Interviewer: The target is an integrase from an Acidobacteriota bacterium, perhaps only one domain of it, and the binder is a nanobody. Integrases cut and join DNA.
Target sequence: MKERKSVPRKEKLSKELLRLKKKTSWSWERVCHEFHRVMGHEGPSDTTLFRYAKGKGKRPNVVIERYVREAIRKITVELSEKQKRKA
Starting nanobody: QVQLQESGGGLVQPGGSLRLSCAASGSLSNQRYVGWYRQVPGKERELVATISSSGRTIFADSARGRFTISRGNAKNTVYLQMNNLKPEDTAVYYCWSIERGPGGRSTWGQGTQVTVSS

Folding the sequences together gives this model.
Amino acid sequence: MKERKSVPRKEKLSKELLRLKKKTSWSWERVCHEFHRVMGHEGPSDTTLFRYAKGKGKRPNVVIERYVREAIRKITVELSEKQKRKA
Amino acid sequence: QVQLQESGGGLVQPGGSLRLSCAASGSLSNQRYVGWYRQVPGKERELVATISSSGRTIFADSARGRFTISRGNAKNTVYLQMNNLKPEDTAVYYCWSIERGPGGRSTWGQGTQVTVSS
């Protein structure tokens, strides 16, 4: 009988946002613009993204969280592909 | 959904200037941001500059100090003044905007070629 596998822990949204910000050196306004670009539709404002990155207050609802995580994923893929071209 | 049409691209020598125009088919007051991205073949589109409905601007580091962005709301047009152009500014320049409000959709123009070469 196989041991039950633990569900992978989702990284906190605040940590993912801060990692992206550090990797890119973008302002929160720039992060917001790039999220809108890759998602094709509006999401949280730059002020809201800053608040999520601080980890204070209420967490985003599931729809907003999915938007932010998907935007981060898309940008991360783009940055990885850009690094391969430089290598 | 707004439609965007770029104009003003062309061939220019290093150190030269160009002014790009982006005409919108509807009111720019319905757009949260309007601005410019550029793309070199085989690479991702990258930010150049955007301007918000309140007039706040964002520039990529490569554009800061050389480019300015402005809007003529009465003409539903956004302008990108590009000065001191360099060969690395060669790209297709795309106008981009995003609608105000929840679920607002983004729109791309068709692009205008800018070539900076001797």
Where does the nanobody sit?

Designer: On a helix running from E29 to R37, the loop from G40 to S45 that follows it, and D46, with E81 and R85 at the edge. The surface mixes acids, bases and histidines. Numbers simply count along each chain, not by an antibody scheme. Nothing here has been measured: the structures, and every effect on binding, are computer predictions.

Interviewer: What does the starting design use to hold on?

Designer: In CDR1, R32 forms a salt bridge with target E42, and Y33 rests on H33. In CDR2, T50 hydrogen-bonds to H33, R56 pairs with E29, and I58 covers E29 and H33. In CDR3, W96 and I98 lie over the histidines, while G104 and S106 pair backbone to backbone with E42 and G40. From the framework, E44 forms a salt bridge with R85. This is the first baseline.

Interviewer: Take I58Y+W96D. What do those residues touch beforehand?

Designer: I58, in CDR2, contacts target E29 and H33; W96, in CDR3, covers H33 and H36. With both substitutions, predicted affinity is lower, and the baseline stays. The model gives no reliable placement for either new side chain. Losing tryptophan's broad aromatic surface may be part of the cost, but the pair can't be separated.

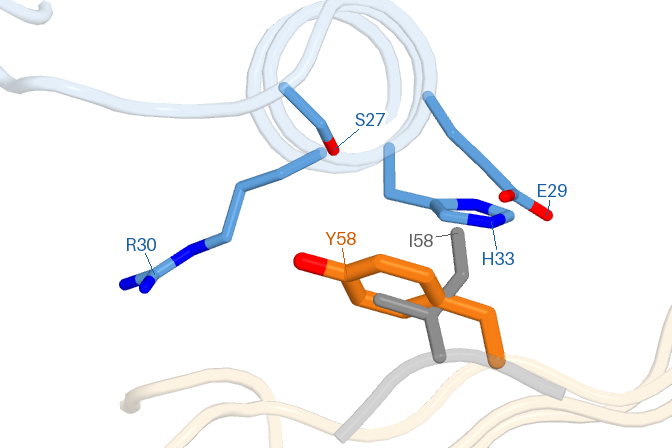
I58Y near target residues S27, E29, R30 and H33, with the old side chain gray, the new one orange and the target blue. Throughout, dashed lines are the polar contacts of just the one model drawn; the text goes by what most predictions agree on, which may be fewer bonds.

Interviewer: And R100Y+G104L, both in CDR3?

Designer: R100 only grazes target E42, whereas G104 pairs with E42 through its backbone. Predicted affinity is again lower, so the baseline is unchanged. Neither new residue has a trustworthy position. A plausible reason is that leucine brings bulk where glycine has no side chain.

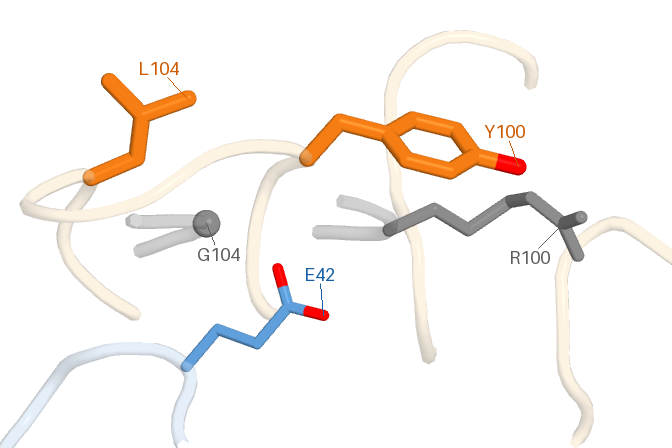
R100Y and G104L beside target residue E42.

Interviewer: Next is Y33F+E99R, in CDR1 and CDR3.

Designer: Y33 sits against target H33, and E99 lightly brushes E42. Here predicted affinity is higher, and this design becomes the baseline. F33 now contacts C32, H33 and H36, while R99 still just brushes E42. The wider contact of the less polar ring probably helps, though removing a negative charge near E42 could matter too.

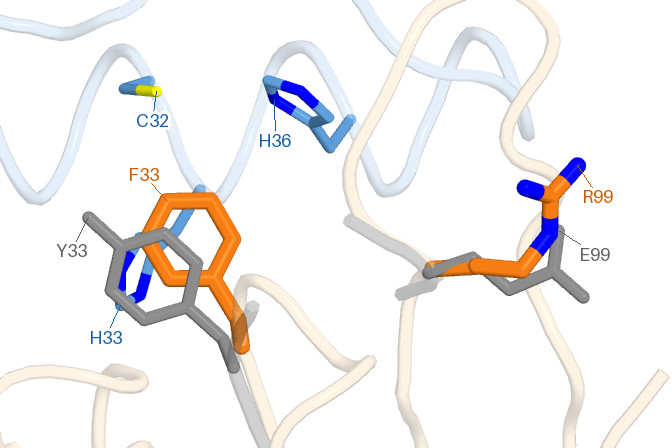
Y33F and E99R, with target residues C32, H33 and H36.

Interviewer: What about W96Y+R100Y?

Designer: In this baseline W96 lies against target H36 and R37, and R100 has only slight contact with E42. Predicted affinity is far lower with the two tyrosines, so the baseline holds. Their positions can't be read with confidence. Tyrosine is aromatic but smaller than tryptophan, so lost coverage is one possible reason.

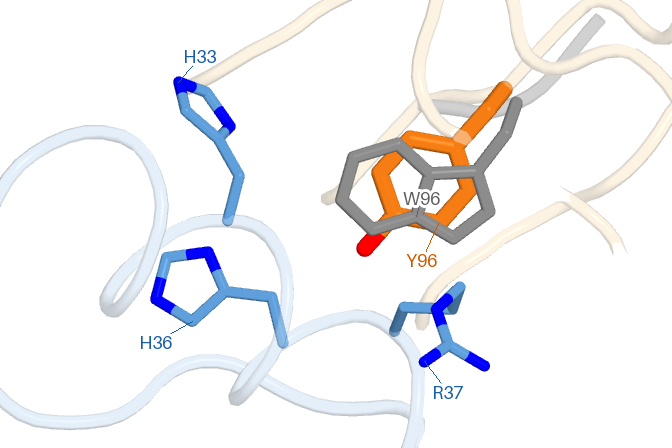
W96Y near target residues H33, H36 and R37.

Interviewer: Then I98M+S106Y, also in CDR3.

Designer: I98 contacts target H36 and H41. S106 touches G40, pairs with it backbone to backbone, and adds a side-chain hydrogen bond to its backbone. The pair leaves predicted affinity far lower, and the baseline stays. No dependable new contacts emerge. The large ring of Y106 may not fit where a small serine sat.

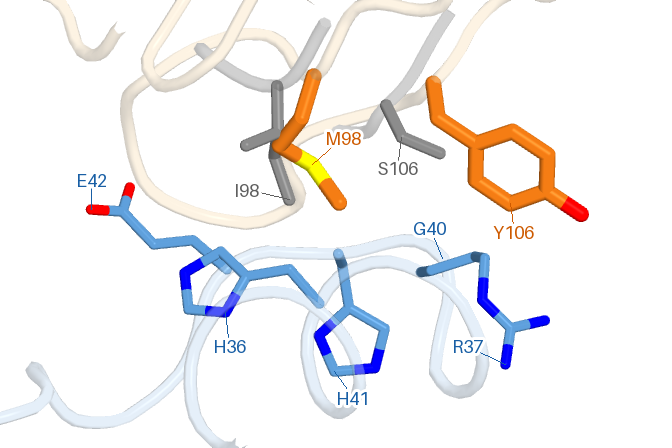
I98M and S106Y around target residues H36, R37, G40, H41 and E42.

Interviewer: Now S52R+S54D, both in CDR2.

Designer: Neither serine has a steady contact with the target. Predicted affinity is higher, so this design is the new baseline. R52 forms salt bridges with target E29 and D46; D54 still touches nothing steadily. Y37 gains a hydrogen bond to E34, while S106 loses its side-chain bond to the G40 backbone. Opposite charges at R52 offer the likeliest reason.

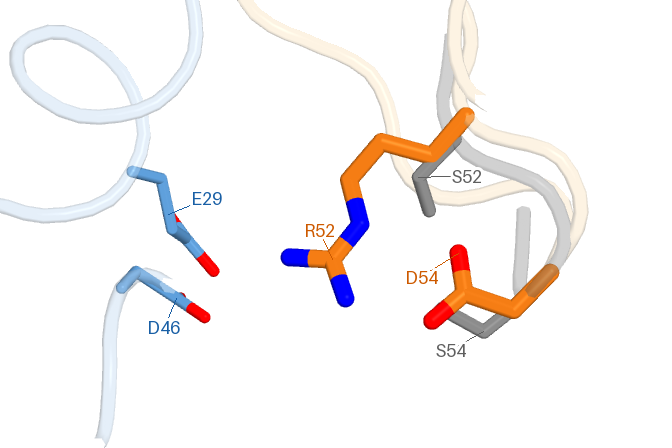
S52R and S54D near target residues E29 and D46.

Interviewer: R52P+W96R changes one of those new residues.

Designer: Yes, R52 holds target E29 and D46, and W96 now covers H33, H36 and R37. Predicted affinity is far lower, and the baseline is kept. The new residues have no reliable pose. Proline can't replace arginine's charge, and R96 would bring a positive charge towards R37; either could contribute.

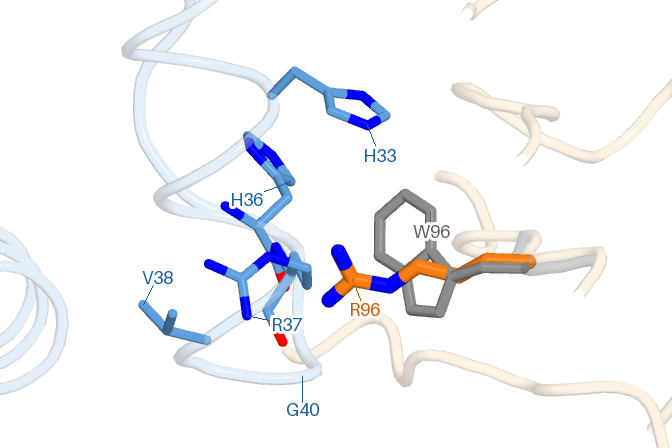
W96R laid onto the earlier design's pose, with target residues H33, H36, R37, V38 and G40.

Interviewer: And W96I+G104F?

Designer: W96 has the same three target neighbours, and G104 pairs with E42 through its backbone. This design's predicted affinity is far lower, leaving the baseline in place. Again the model can't place the new side chains securely. Isoleucine is greasy but not aromatic, so it may be a poor stand-in for tryptophan; the share due to G104F is unknown.

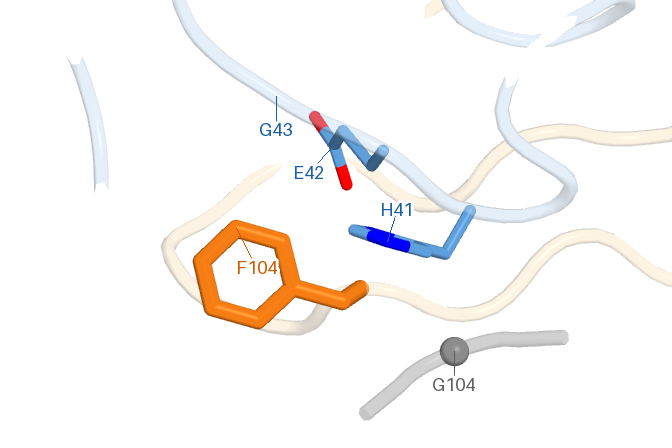
G104F near target residues H41, E42 and G43.

Interviewer: F33L+R100F goes back to CDR1 and CDR3.

Designer: F33 contacts target H33 and H36, and R100 merely skims E42. With the substitutions, predicted affinity is far lower, so the baseline remains. There is no confident new interface to describe. Leucine lacks the aromatic ring that F33 lays against the histidines, which may be part of the reason.

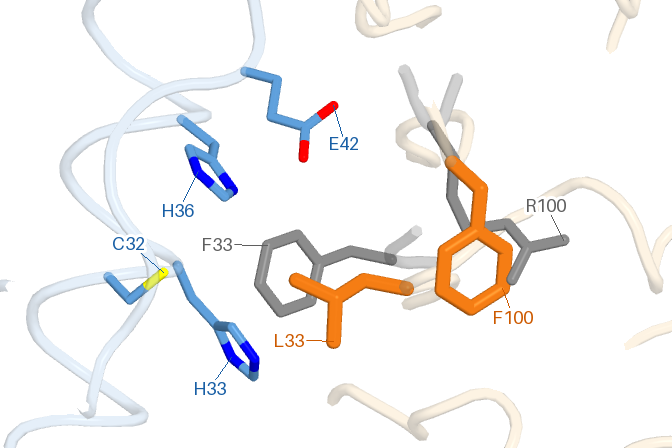
F33L and R100F with target residues C32, H33, H36 and E42.

Interviewer: How about R32Y+R100H?

Designer: R32, in CDR1, forms a salt bridge with target E42, which R100 in CDR3 scarcely reaches. Predicted affinity is about the same, and the baseline isn't replaced. Y32 rests on H36 and E42, and H100 hydrogen-bonds to E42. Y37 loses its bond to E34, and I58 its contact with H33. The new contacts may roughly offset the lost charge pair.

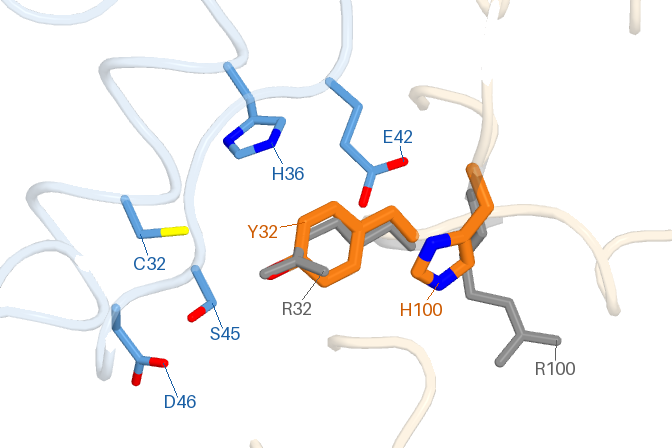
R32Y and R100H near target residues C32, H36, E42, S45 and D46.

Interviewer: R52D+R105A is next.

Designer: R52 bridges target E29 and D46, and R105, in CDR3, lies loosely near G40. Predicted affinity is lower, so the baseline stays. D52 has no steady contact, A105 still only nears G40, and Y37 loses its bond to E34. An acid facing two acids is a likely reason.

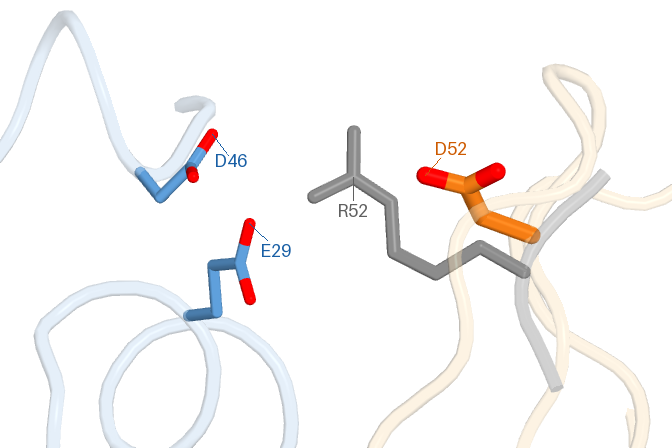
R52D near target residues E29 and D46.

Interviewer: And F33Y+W96Q?

Designer: F33 lies on target H33 and H36; W96 covers those two and R37. Predicted affinity is lower, and the baseline carries on. Y33 keeps both histidines, but Q96 just grazes H33. R56 gains contact with E29, while R52's salt bridge to E29, Y37's bond to E34 and I58's contact with H33 disappear. The smaller, non-aromatic Q96 may account for some of this.

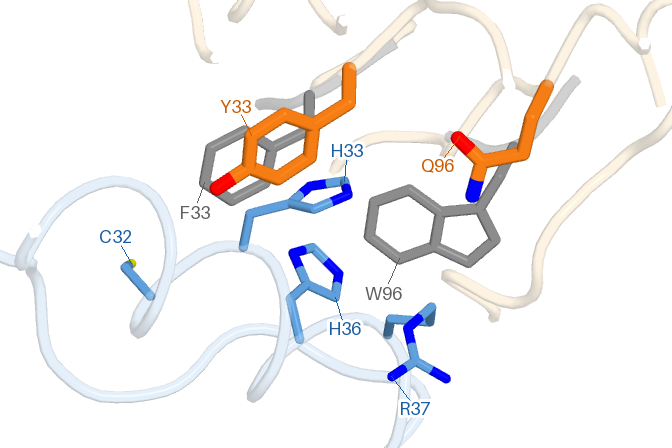
F33Y and W96Q around target residues C32, H33, H36 and R37.

Interviewer: G104F+R105L changes two neighbours in CDR3.

Designer: G104 pairs with the backbone of target E42, and R105 comes loosely near G40. Predicted affinity is far lower, with no change of baseline. F104 now sits against G40, and L105 takes up backbone pairing with it. S106 loses its own pairing there, and R52 its salt bridge with E29. Bulk at the glycine position may have disturbed the loop's pairing.

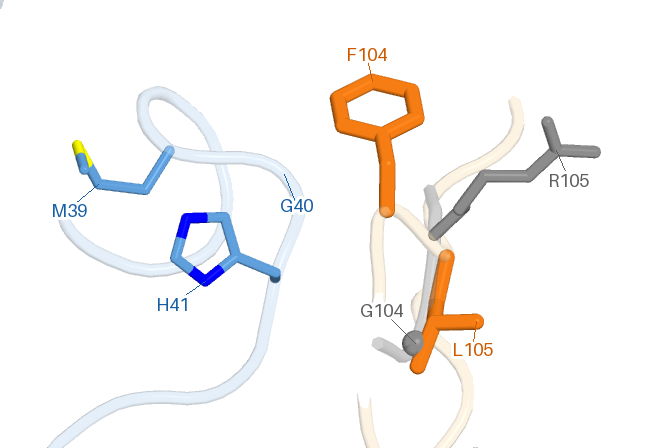
G104F and R105L, with the old binder laid onto the new pose, near target residues M39, G40 and H41.

Interviewer: Consider T50N+R52S, both in CDR2.

Designer: T50 rests on target H33, and R52 bridges E29 and D46. Predicted affinity is far higher, and this design takes over as the baseline. N50 stays against H33 and hydrogen-bonds to it; S52 only skims E29 and H33. R56 gains a salt bridge with D46, but Y37 loses bonds to H33 and E34, and W96 its contact with H33. N50's polar side chain may suit H33, yet the contacts don't fully explain so large a gain.

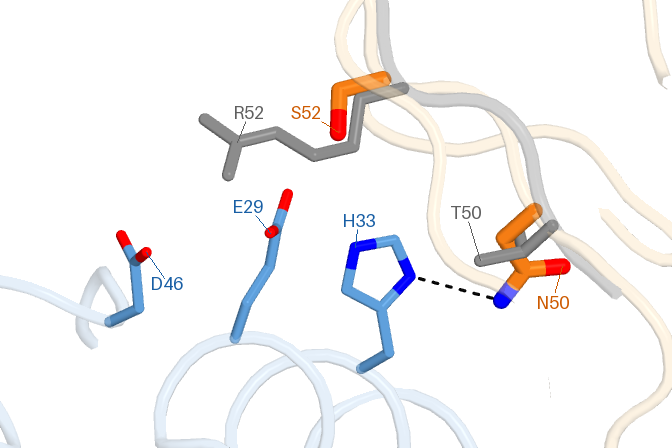
T50N and R52S near target residues E29, H33 and D46.

Interviewer: What of F33S+S106Q?

Designer: F33 contacts target C32, H33 and H36, while S106 touches G40 and pairs with its backbone. Predicted affinity is far lower, and the baseline stands. S33 barely reaches H33. Q106 keeps the pairing and adds contact with R37, including a side-chain hydrogen bond to its backbone. R56 gains contact with E29, and R32 loses a bond to H36. Losing the aromatic ring is the likelier problem.

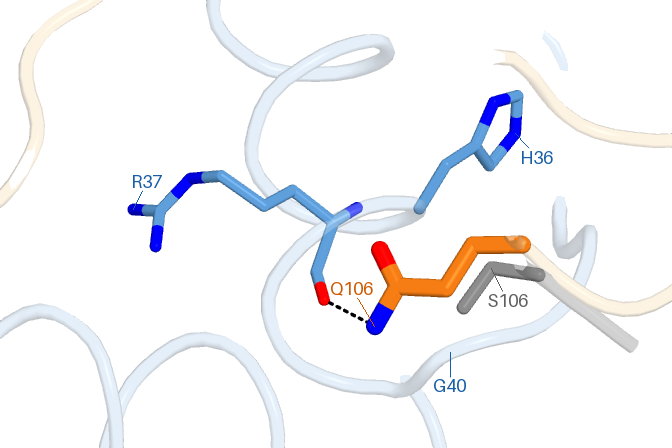
S106Q near target residues H36, R37 and G40.

Interviewer: N50T+I98G?

Designer: N50 touches and hydrogen-bonds to target H33; I98 covers H36 and H41. Predicted affinity is far lower, so the baseline is retained. T50 keeps both interactions, but G98 hardly meets H36. R32 gains contact with S45 and a salt bridge with D46, and G104's backbone bonds to H36; R32's bond to H36 and F33's contact with it are lost. The missing greasy side chain at 98 probably hurts.

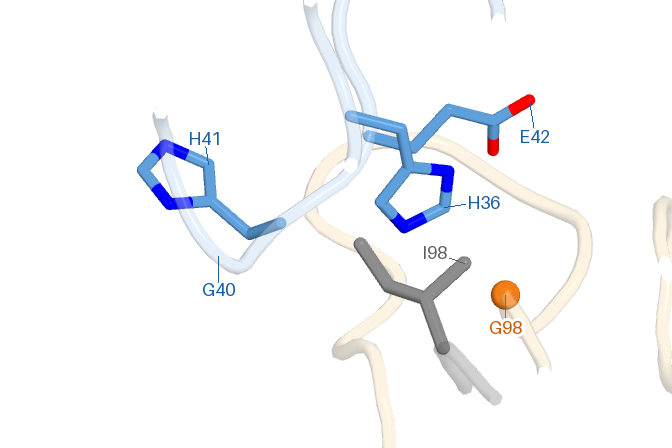
I98G near target residues H36, G40, H41 and E42.

Interviewer: And I58L+R105Y?

Designer: I58 contacts target E29, R30 and H33, and R105 loosely approaches G40 and H41. Predicted affinity is far lower, and the baseline doesn't move. Yet L58 and Y105 keep the same neighbours as the old residues. The contacts don't explain the drop.

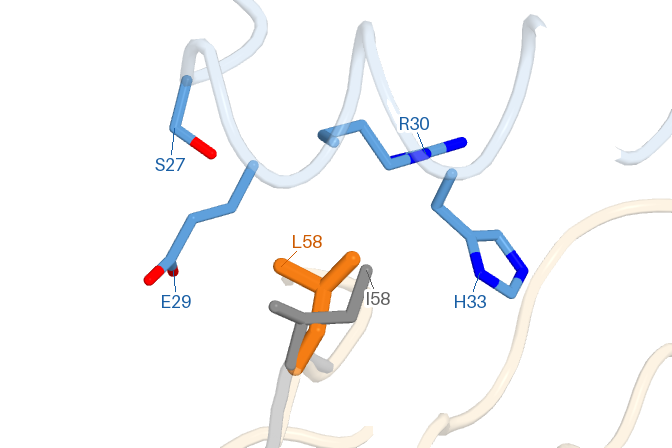
I58L near target residues S27, E29, R30 and H33.

Interviewer: F33Y+N50T?

Designer: F33 covers target C32, H33 and H36, and N50 touches and bonds to H33. Predicted affinity is far lower, so the baseline is still the T50N+R52S design. Y33 keeps only H33, while T50 matches N50's contacts. I98 gains contact with E42, G104 pairs with E42, and S106 bonds to the G40 backbone; R32 loses its bond to H36. F33's narrowed contact may matter, but the gains elsewhere leave the size of the drop unexplained.

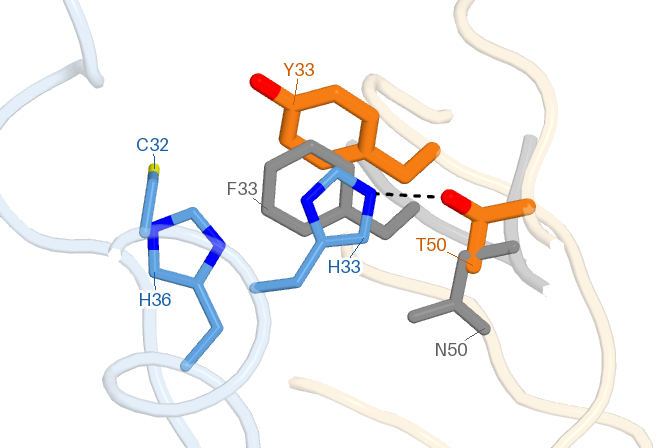
F33Y and N50T near target residues C32, H33 and H36.

Interviewer: So which design ends up best?

Designer: The one reached with T50N+R52S. Against the start it carries Y33F, T50N, S54D and E99R, with position 52 back to serine, and its predicted affinity is far higher.
Final design: QVQLQESGGGLVQPGGSLRLSCAASGSLSNQRFVGWYRQVPGKERELVANISSDGRTIFADSARGRFTISRGNAKNTVYLQMNNLKPEDTAVYYCWSIRRGPGGRSTWGQGTQVTVSS

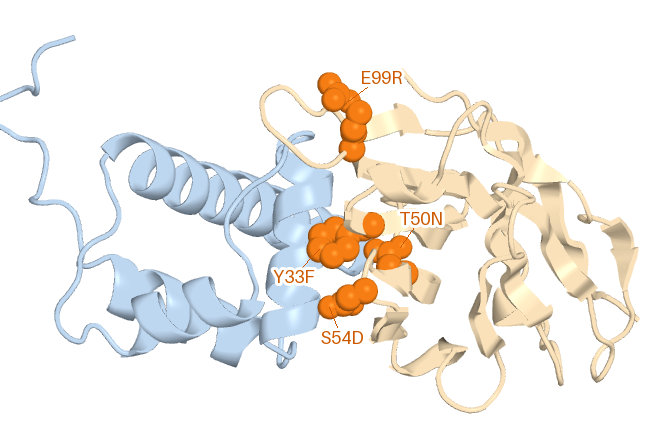
The whole final complex, with the target pale blue, the binder pale orange and the side chains that differ from the start shown as orange spheres.

Interviewer: What does this target want from a binder?

Designer: The predictions favor an aromatic, greasy surface over the target's histidines. At 33, phenylalanine is in every improved design, and tyrosine, leucine and serine all appear in designs that fall behind. At 96, tryptophan is favored: aspartate, tyrosine, arginine, isoleucine and glutamine each come with a loss. Isoleucine also looks best at 98, where methionine and glycine fare badly, and at 58, where tyrosine and leucine do. Every one of those trials pairs two substitutions, so the blame is shared.

Interviewer: And the polar positions?

Designer: Asparagine at 50 is favored beside H33, since both designs returning it to threonine fall far behind, though each carries a second change. The acids E29 and D46 suit a positive partner. R52 can serve, but R56 reaches both in the final design, with serine at 52. Aspartate at 52 is best avoided. R32 pairs with E42, though tyrosine there, together with R100H, costs nothing overall.

Interviewer: What should a designer avoid?

Designer: Bulk at 104 and 106, where the loop runs close to G40 and E42: leucine or phenylalanine at 104, and tyrosine or glutamine at 106, all sit in weaker predicted designs. Changes at 100 and 105 never bring a gain. The benefits of D54 and R99 remain unproven, because each arrived with a partner. E44 keeps its salt bridge with R85 throughout the final model, but no substitution tests it.